User: The target is a universal stress protein from Liquorilactobacillus.

Target sequence: MYKNILIGIDGSKQAKQAFEVGCNLAKVLSAKVSLLWVVNRDRSMDVSFGVGAEFYQDVADQAKEKIKPYQDAAKEKGVEVKAEVLIGNVKEVLSDTYPKEHQIDLIVIGQTGMNSIEKVVVGSHTSYVVRNSACDVLVVK

Starting minibinder: GKKRSRKEVTVDAKPEEKGNGVVLEVIVFDEDDDDFDDSKTFKVEAKSEEERAEAIAEILEELREERRG

Here is the predicted structure of the unmutated complex.
């Protein structure tokens, strides 16, 4: 039975739907939840686009405010939850480094949305996580 | 020497409303041999988010037991 569930969120509607499904599942399973918002940063892209650490930190600070309602909602459901915002390679963090460090046994993420505004952020990483994760992945479409 | 088997389980966040409930479609793919012919589809009626979560949990447990058998 699953005990440590990772829910990947990024402010999209798809991620919010993944949160609702994953959080309710954690309640039924009496599992702990890690809410993780990864601000995607690849150092090779830093050179290509001329942006630095301050830009990513500003994005991360905004994500910290946006993740609070999710954490509060999970607590209200009686789910043991922690929330983190990390800057890093979203594919590697979700599929490998975070699950290993936190003993995640189920990853819950959204499928590629049909939302034309934000479709690159979530969908491009879902296939990678499914293919490369050592634990089970629940995709919410 | 068994390969690490991972399962992709896909659920609808907005399942189609039919009759007296919401039909949840759960699609399972077995990654083990690069062939997606081993997919399974579960259709579950659920009237609440809690019932949906219980149905997903039962499907996940069934799939884990199949891997152990």
């Amino acid at each position: 039975m699953y005990k440590n569930i990772l829910i990947g969120i990024d402010g999209s509607k798809q991620a919010k739907q993944a949160f609702e499904v994953g959080c309710n599942l954690a309640k039924v399973l009496s599992a702990k939840v890690s809410l993780l918002w990864v601000v995607n940063r690849d150092r090779s892209m830093d050179v290509s686009f001329g942006v630095g650490a301050e830009f990513y930190q500003d994005v991360a600070d905004q994500a910290k405010e946006k993740i609070k309602p999710y954490q509060d909602a999970a607590k209200e459901k009686g789910v043991e939850v922690k929330a983190e915002v990390l800057i890093g390679n979203v594919k590697e963090v979700l599929s490998d480094t975070y699950p290993k460090e936190h003993q995640i046994d189920l990853i819950v993420i959204g499928q590629t949305g049909m939302n034309s505004i934000e479709k690159v952020v979530v969908g491009s990483h879902t296939s990678y996580v499914v293919r490369n994760s050592a634990c089970d992945v629940l995709v919410v479409k | 020497g068994k390969k690490r088997s991972r399962k992709e389980v896909t659920v609808d966040a907005k399942p189609e409303e039919k009759g007296n409930g919401v039909v949840l479609e759960v699609i399972v793919f077995d990654e083990d041999d690069d062939d997606f012919d081993d997919s399974k589809t579960f259709k579950v009626e659920a009237k609440s988010e809690e019932e949906r979560a219980e149905a997903i949990a039962e499907i996940l447990e069934e799939l884990r037991e199949e891997r152990r058998g």

All structures and binding effects here are computed rather than measured.

Is complex formation favoured or disfavoured by changing the binder's isoleucine 27 to glutamine and arginine 52 to lysine?

Model: Neither; predicted formation is about the same. Ile27 only grazes the target's Lys141, and Arg52 its Val21. Their replacements make no lasting contact, so little seems at stake, although the binder's Ala13 loses a backbone hydrogen bond with Lys141. The starting design stays.

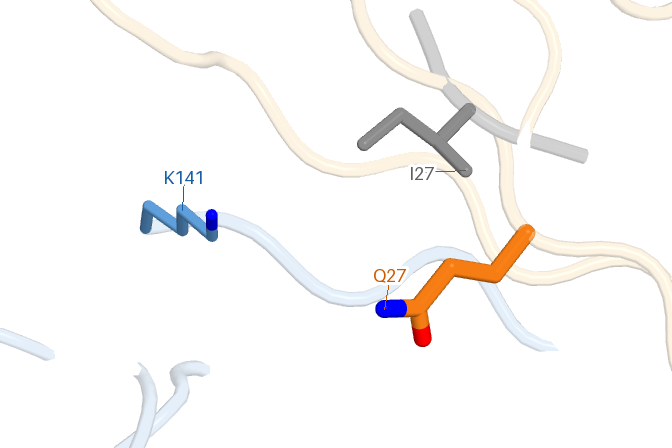
Isoleucine 27 to glutamine, with the old side chain gray, the new one orange and the target's Lys141 blue. Each close-up shows one of several predicted models, with close polar atoms joined by dashes; only those that persist from model to model count as bonds in the text.

User: Is there any binding benefit from valine 9 to leucine, leucine 60 to isoleucine and arginine 64 to lysine?

Model: No predicted benefit, and no harm. Leu9 trades backbone pairing with the target's Val139 for a hydrogen bond to Asp136. Ile60 still touches the target's Tyr2, with Met1 replacing Leu25. Lys64 gives up arginine's hydrogen bond to Met1 but forms a salt bridge with Asp136. These exchanges may cancel, and none is kept.

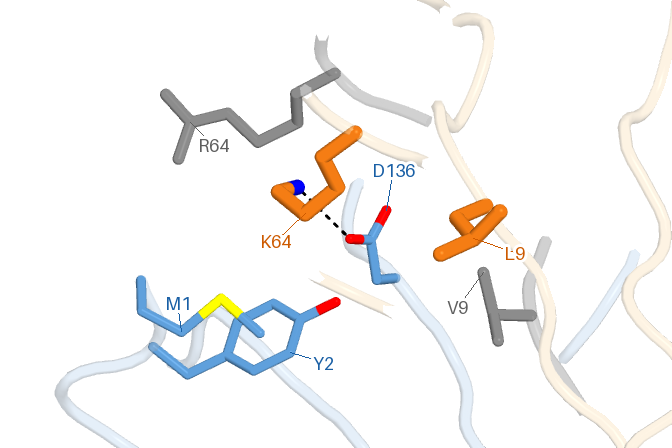
Valine 9 to leucine and arginine 64 to lysine, with the target's Met1, Tyr2 and Asp136.

User: Do alanine 13 to isoleucine, alanine 53 to valine and glutamate 54 to lysine weaken or strengthen binding?

Model: They weaken it in the prediction, leaving no reliable placement for the binder. Originally, Ala13 pairs with the target's Lys141, Ala53 sits against its Asn24 and Val28, and Glu54 also touches Val28. Branched side chains may crowd the spaces the alanines fill, but no change is tested alone. The starting design remains.

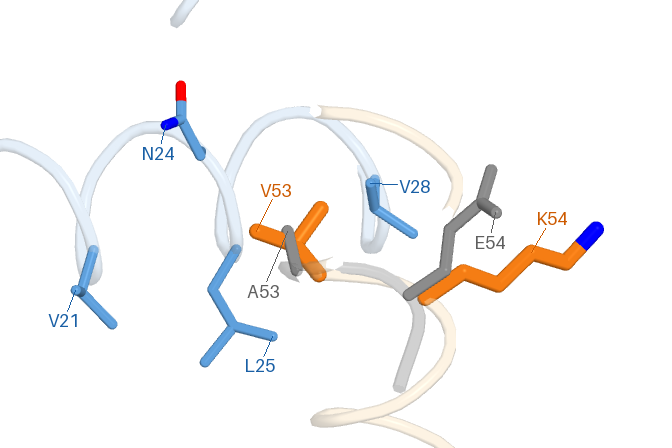
Alanine 53 to valine and glutamate 54 to lysine, with the target's Asn24, Leu25 and Val28.

User: Do glutamate 8 to lysine, valine 9 to leucine and threonine 10 to arginine leave binding unchanged?

Model: No, predicted binding goes up, and this becomes the best design so far. The binder's first strand slides along the target's: Val11 now pairs with the target's Val137 and Val139 instead of Val139 and Lys141, while Ala13 picks up Val139. Lys8 hydrogen-bonds to the target's Arg131 backbone, Leu9 rests on Asp136, and Arg10 takes over Glu8's contact with Val130. The new alignment may explain the gain, with credit belonging to the set.

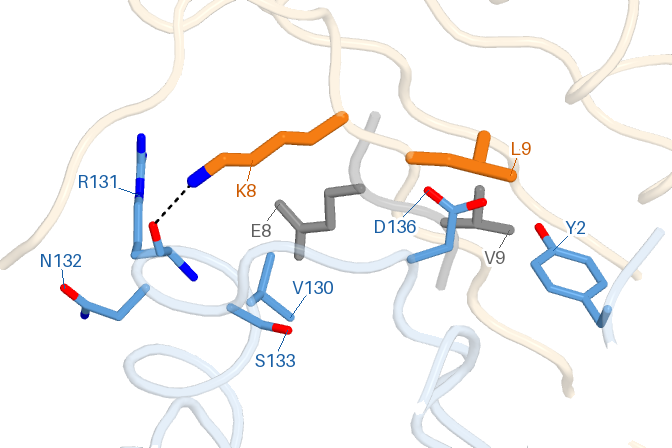
Glutamate 8 to lysine and valine 9 to leucine, with the target's Val130, Arg131 and Asp136.

User: Indicate whether valine 11 to serine, lysine 14 to asparagine and leucine 60 to glutamine raise, lower or preserve binding.

Model: They lower predicted binding sharply, and no dependable bound arrangement emerges. Before the changes, Val11 lies against the target's Leu138, Lys14 against Lys141, and Leu60 against Tyr2 and Leu25. Serine can still form backbone hydrogen bonds, so losing nonpolar surface at 11 and 60 is a likelier cause. The variant is dropped.

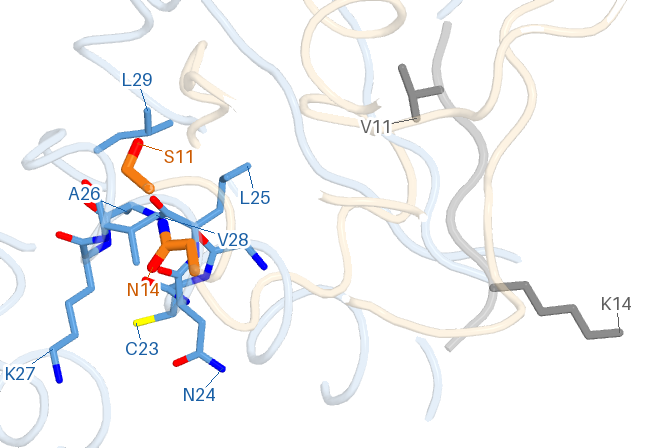
Valine 11 to serine and lysine 14 to asparagine, with the target's helix around Asn24, Leu25 and Val28.

User: Do arginine 10 to lysine, valine 44 to phenylalanine and arginine 52 to glutamate weaken binding?

Model: Yes, they are predicted to, so none is kept. Lys10 touches the target's Val139 where arginine touched Val130, and binder positions 44 and 52 stay clear of the target. A new salt bridge from the binder's Glu49 to the target's Lys77 does not compensate. Arginine may suit its spot better, or the other changes may disturb the binder itself.

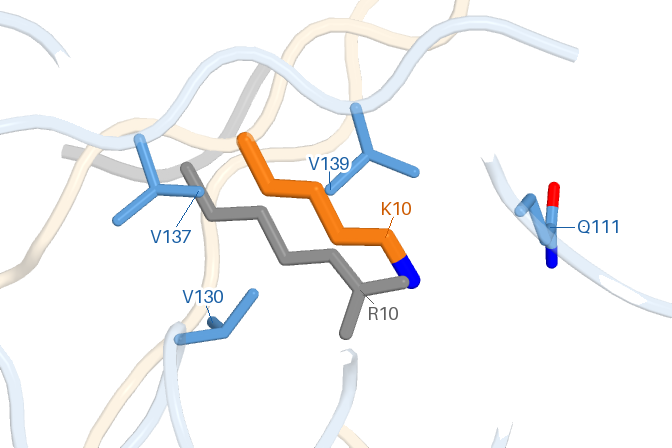
Arginine 10 to lysine, with the target's Val130, Val137 and Val139.

User: Is complex formation favoured or disfavoured by aspartate 12 to leucine, lysine 40 to alanine and leucine 63 to threonine?

Model: Favoured in the prediction, making this the best design so far. Leu12 exchanges aspartate's salt bridge with the target's Lys141 for nonpolar contact with Val139. The binder's Arg10 gains hydrogen bonds to the target's backbone at Val130 and Ser133, although Lys8 and Arg64 each lose one. Since positions 40 and 63 make no lasting contact, leucine is the plausible contributor, but it is not isolated.

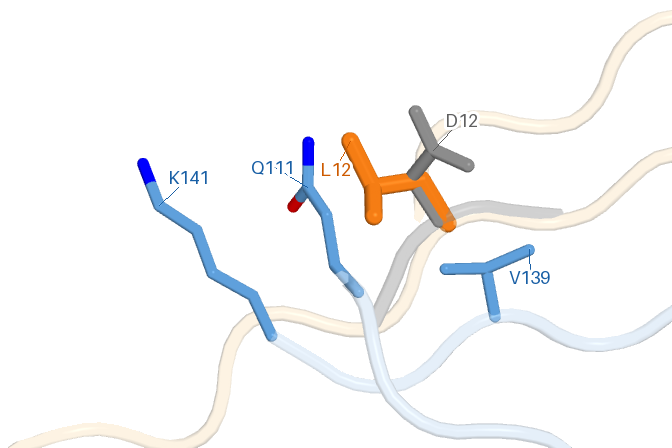
Aspartate 12 to leucine, with the target's Gln111, Val139 and Lys141.

User: Any binding benefit from lysine 3 to glutamate and leucine 60 to asparagine?

Model: None. The pair is a large predicted liability, with no trustworthy placement on the target, and is discarded. Lys3 has no stable contact to lose, whereas Leu60 leans on the target's Tyr2. Both variants with an amide at 60 fare badly, suggesting that this aromatic neighbour prefers a nonpolar partner.

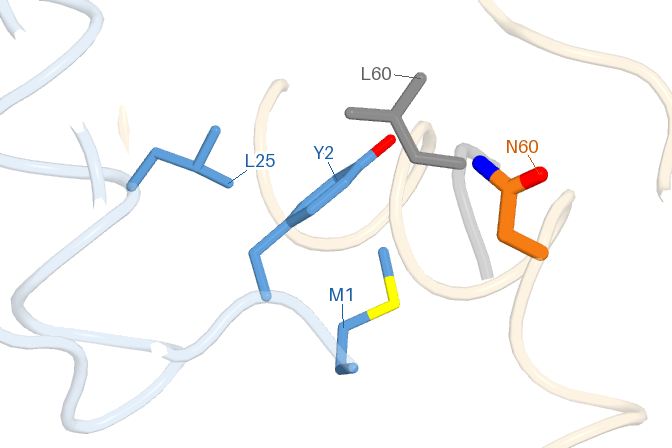
Leucine 60 to asparagine, with the target's Met1, Tyr2 and Leu25.

User: Do lysine 8 to glutamate and glutamate 31 to aspartate weaken or strengthen binding?

Model: They weaken predicted binding and are not kept. Glu8 still touches the target's Ala134 and Cys135, but loses lysine's hydrogen bond to the Ala134 backbone. That fits the chemistry, since lysine can donate to a carbonyl oxygen and charged glutamate cannot. The shorter Asp31 also loses a faint contact with Ala134.

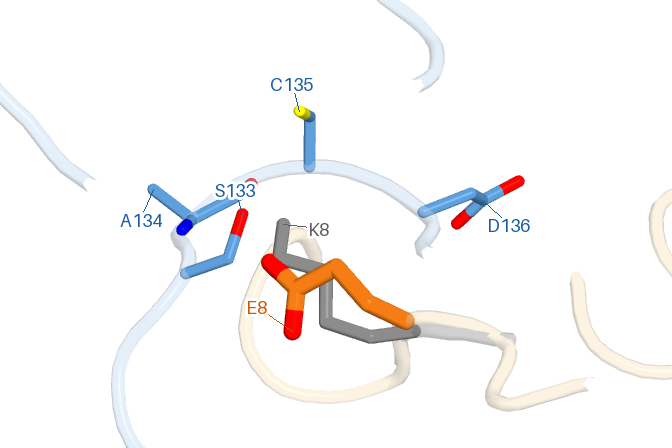
Lysine 8 to glutamate, with the target's Ala134, Cys135 and Asp136.

User: Do alanine 13 to isoleucine, alanine 57 to phenylalanine and glutamate 61 to isoleucine leave binding unchanged?

Model: No, predicted binding goes down steeply, and the variant is set aside. Ile13 keeps its backbone pairing and adds the target's Leu138, Phe57 reaches Met1 as well as Leu29, and Ile61 stays on Met1. Elsewhere, the binder's Lys8 stops resting on the target's Ala134, and Arg64 on Tyr2. The added bulk may keep the surfaces from settling together.

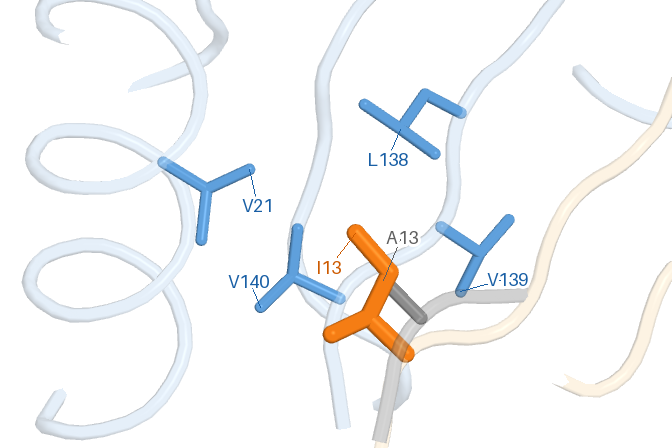
Alanine 13 to isoleucine, with the target's Val21, Leu138 and Val140.

User: Indicate whether alanine 13 to threonine, lysine 14 to glutamate and glutamate 54 to aspartate raise, lower or preserve binding.

Model: They lower it greatly in the prediction and are not adopted. Thr13 loses alanine's backbone hydrogen bonds with the target's Val139 and Lys141. Glu14 only brushes Lys141, where lysine lay against it, despite now having the opposite charge. Asp54 still touches the target's Val28. Loosened strand pairing is the likely cause.

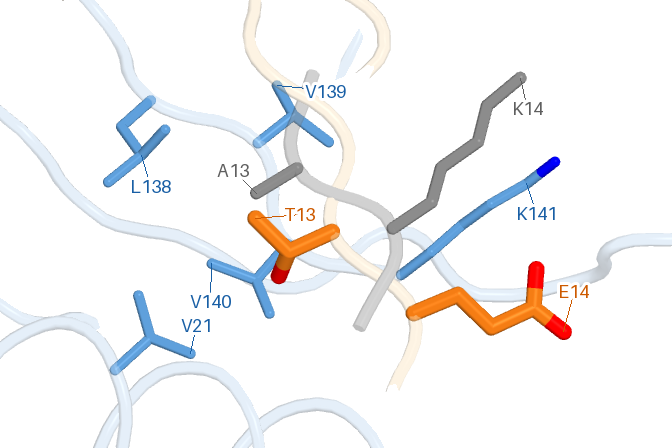
Alanine 13 to threonine and lysine 14 to glutamate, with the target's Val21, Val139 and Lys141.

User: Do lysine 3 to leucine and leucine 60 to methionine weaken binding?

Model: No, they strengthen predicted binding, giving a new best design so far. Met60 keeps leucine's contact with the target's Tyr2 and also reaches Leu106, as a long, flexible, nonpolar side chain can. Position 3 remains free of lasting contacts, though an indirect contribution is possible.

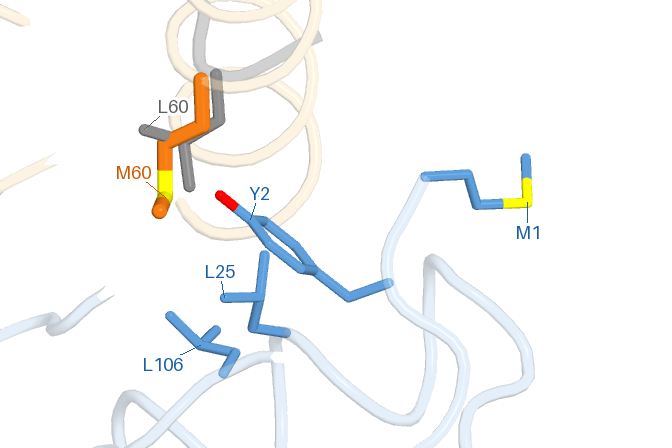
Leucine 60 to methionine, with the target's Tyr2, Leu25 and Leu106.

User: Is complex formation favoured or disfavoured by alanine 13 to leucine, glutamate 31 to lysine and alanine 57 to leucine?

Model: Disfavoured, by prediction, so none carries forward. Leu13 preserves the backbone pairing, and Lys31 loses a marginal contact with the target's Ala134. Leu57 touches the target's Tyr2, Leu25, Val28 and Leu29, where alanine met only Leu29. However, the binder's Pro15 leaves the target's Val140, Ala53 leaves Val28, and Met60 leaves Leu106. The larger side chains seem to displace their neighbours.

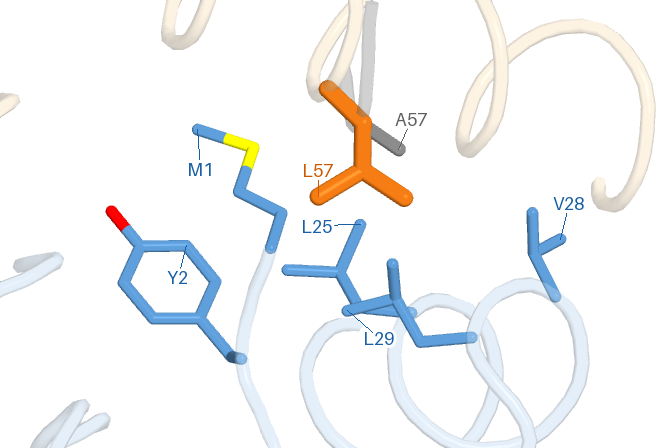
Alanine 57 to leucine, with the target's Tyr2, Leu25, Val28 and Leu29.

User: Any binding benefit from aspartate 35 to valine?

Model: Yes, a predicted benefit, and this becomes the best design so far. The contacts do not explain it: neither side chain holds onto the target, and the binder's Met60 even loses the target's Leu106. Valine suits strands better than aspartate, so it might steady the binder's third strand.

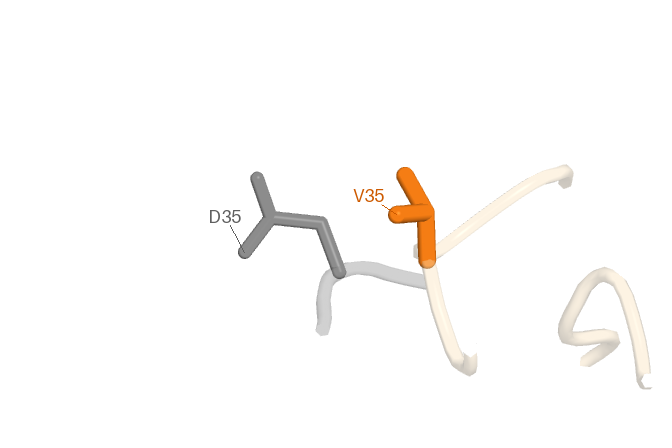
Aspartate 35 to valine, with no target residue close enough to be drawn.

User: Does alanine 57 to leucine, on its own, weaken or strengthen binding?

Model: It weakens predicted binding, so alanine stays. Leucine adds the target's Met1, Tyr2, Leu25 and Val28 to the existing contact with Leu29, while the binder's Ala53 shifts from Val28 to Leu25. Here the loss belongs to position 57. A small side chain probably lets the two helices sit together better, even though it touches less.

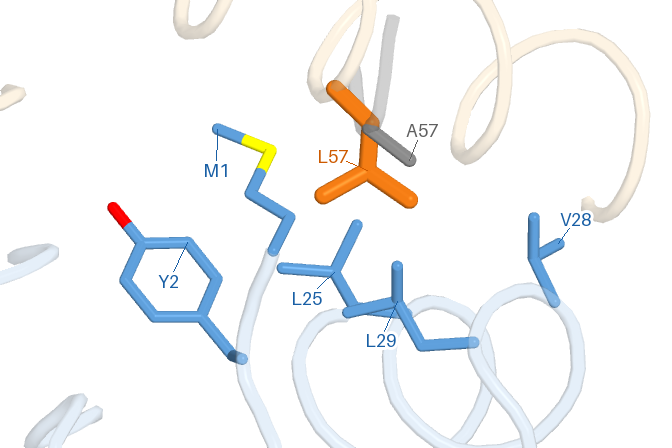
Alanine 57 to leucine, with the target's Met1, Tyr2, Leu25, Val28 and Leu29.

User: Do alanine 13 to leucine, glutamate 50 to lysine and alanine 57 to leucine leave binding unchanged?

Model: No, predicted binding goes down, and the variant is passed over. Leu13 retains the strand pairing, position 50 skims the target's Val28 either way, and Leu57 spreads over the same patch as before. The binder's Pro15 and Ala53 again leave the target's Val140 and Val28. New contacts with the target's Asn115, Ser116 and Ile117 do not make up for it, and Leu57 alone could account for a decline.

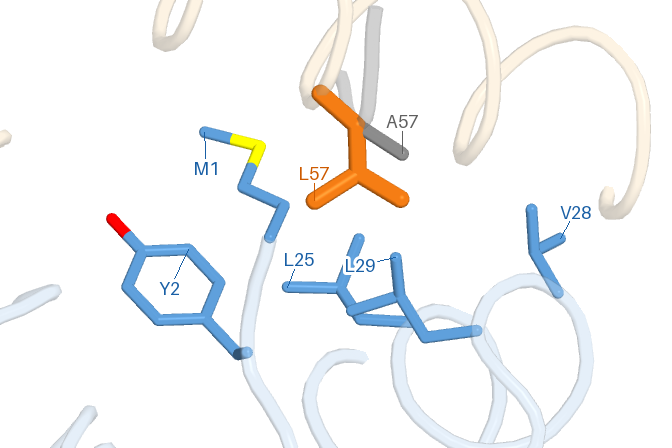
Alanine 57 to leucine, with the target's Leu25, Val28 and Leu29.

User: Indicate whether proline 15 to arginine raises, lowers or preserves binding.

Model: It lowers predicted binding substantially, so proline stays. Its ring rests on the target's Val140, whereas arginine only grazes Gln17 and Lys141. The binder's Ile56 also comes off the target's Leu25. Proline likely provides both a compact nonpolar surface and a rigid end to the strand.

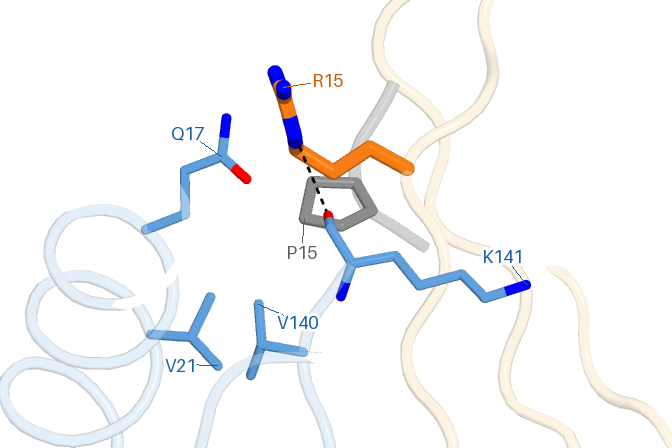
Proline 15 to arginine, with the target's Gln17, Val140 and Lys141.

User: Does alanine 13 to valine weaken binding?

Model: Yes, it is predicted to, and it is not kept. Valine preserves the backbone pairing and adds contacts with the target's Val21, Leu138 and Val140. The binder's Met60 gains the target's Leu138, but Ile56 loses Leu25. Even modest bulk at 13 seems to disturb how the binder's helix sits, consistent with the poorer results whenever this alanine is enlarged.

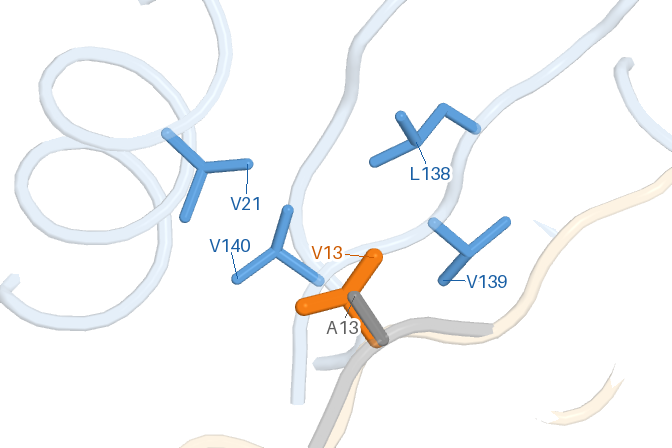
Alanine 13 to valine, with the target's Val21, Leu138 and Val140.

User: Which design is best overall, and what does this target want from a binder?

Model: The best is the variant that introduces Val35. It also carries Leu3, Lys8, Leu9, Arg10, Leu12, Ala40, Met60 and Thr63. It is predicted to bind far better than the starting design, with a confidently modelled interface.

Final sequence: GKLRSRKKLRVLAKPEEKGNGVVLEVIVFDEDDDVFDDSATFKVEAKSEEERAEAIAEIMEETREERRG

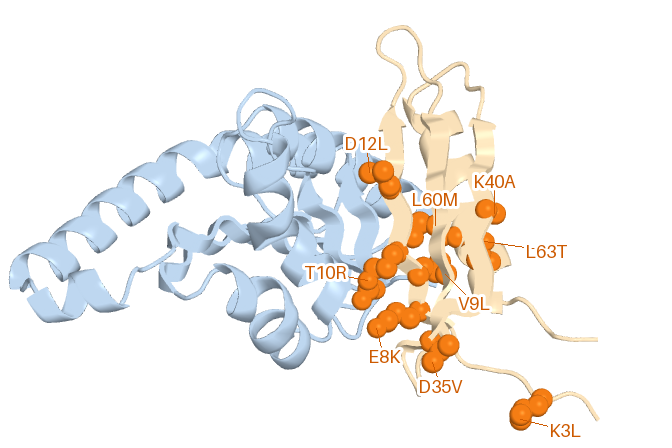
The final complex, with the target pale blue, the binder pale orange and side chains that differ from the start as orange spheres.

The predictions favour a binder strand whose Leu9, Val11 and Ala13 pair through their backbones with the target's Val137 to Lys141. Nonpolar side chains line it, with Val11 on the target's Leu138, Leu12 on Val139 and Pro15 on Val140. Lys8 and Arg10 suit the target's surface around Val130 to Cys135, where arginine can donate hydrogen bonds to the backbone.

On the binder's helix, they favour small alanines at 53 and 57 against the target's Val28 and Leu29, Ile56 against Leu25, a nonpolar residue such as methionine at 60 against Tyr2, and Arg64 beside Asp136.

The clearest things to avoid are added bulk at binder positions 13 and 57 and arginine in place of Pro15. Polar residues at 11 and 60 and glutamate at 8 also look unfavourable, though they appear only alongside other changes. On this target, additional contacts do not by themselves improve predicted binding, especially when they displace existing ones.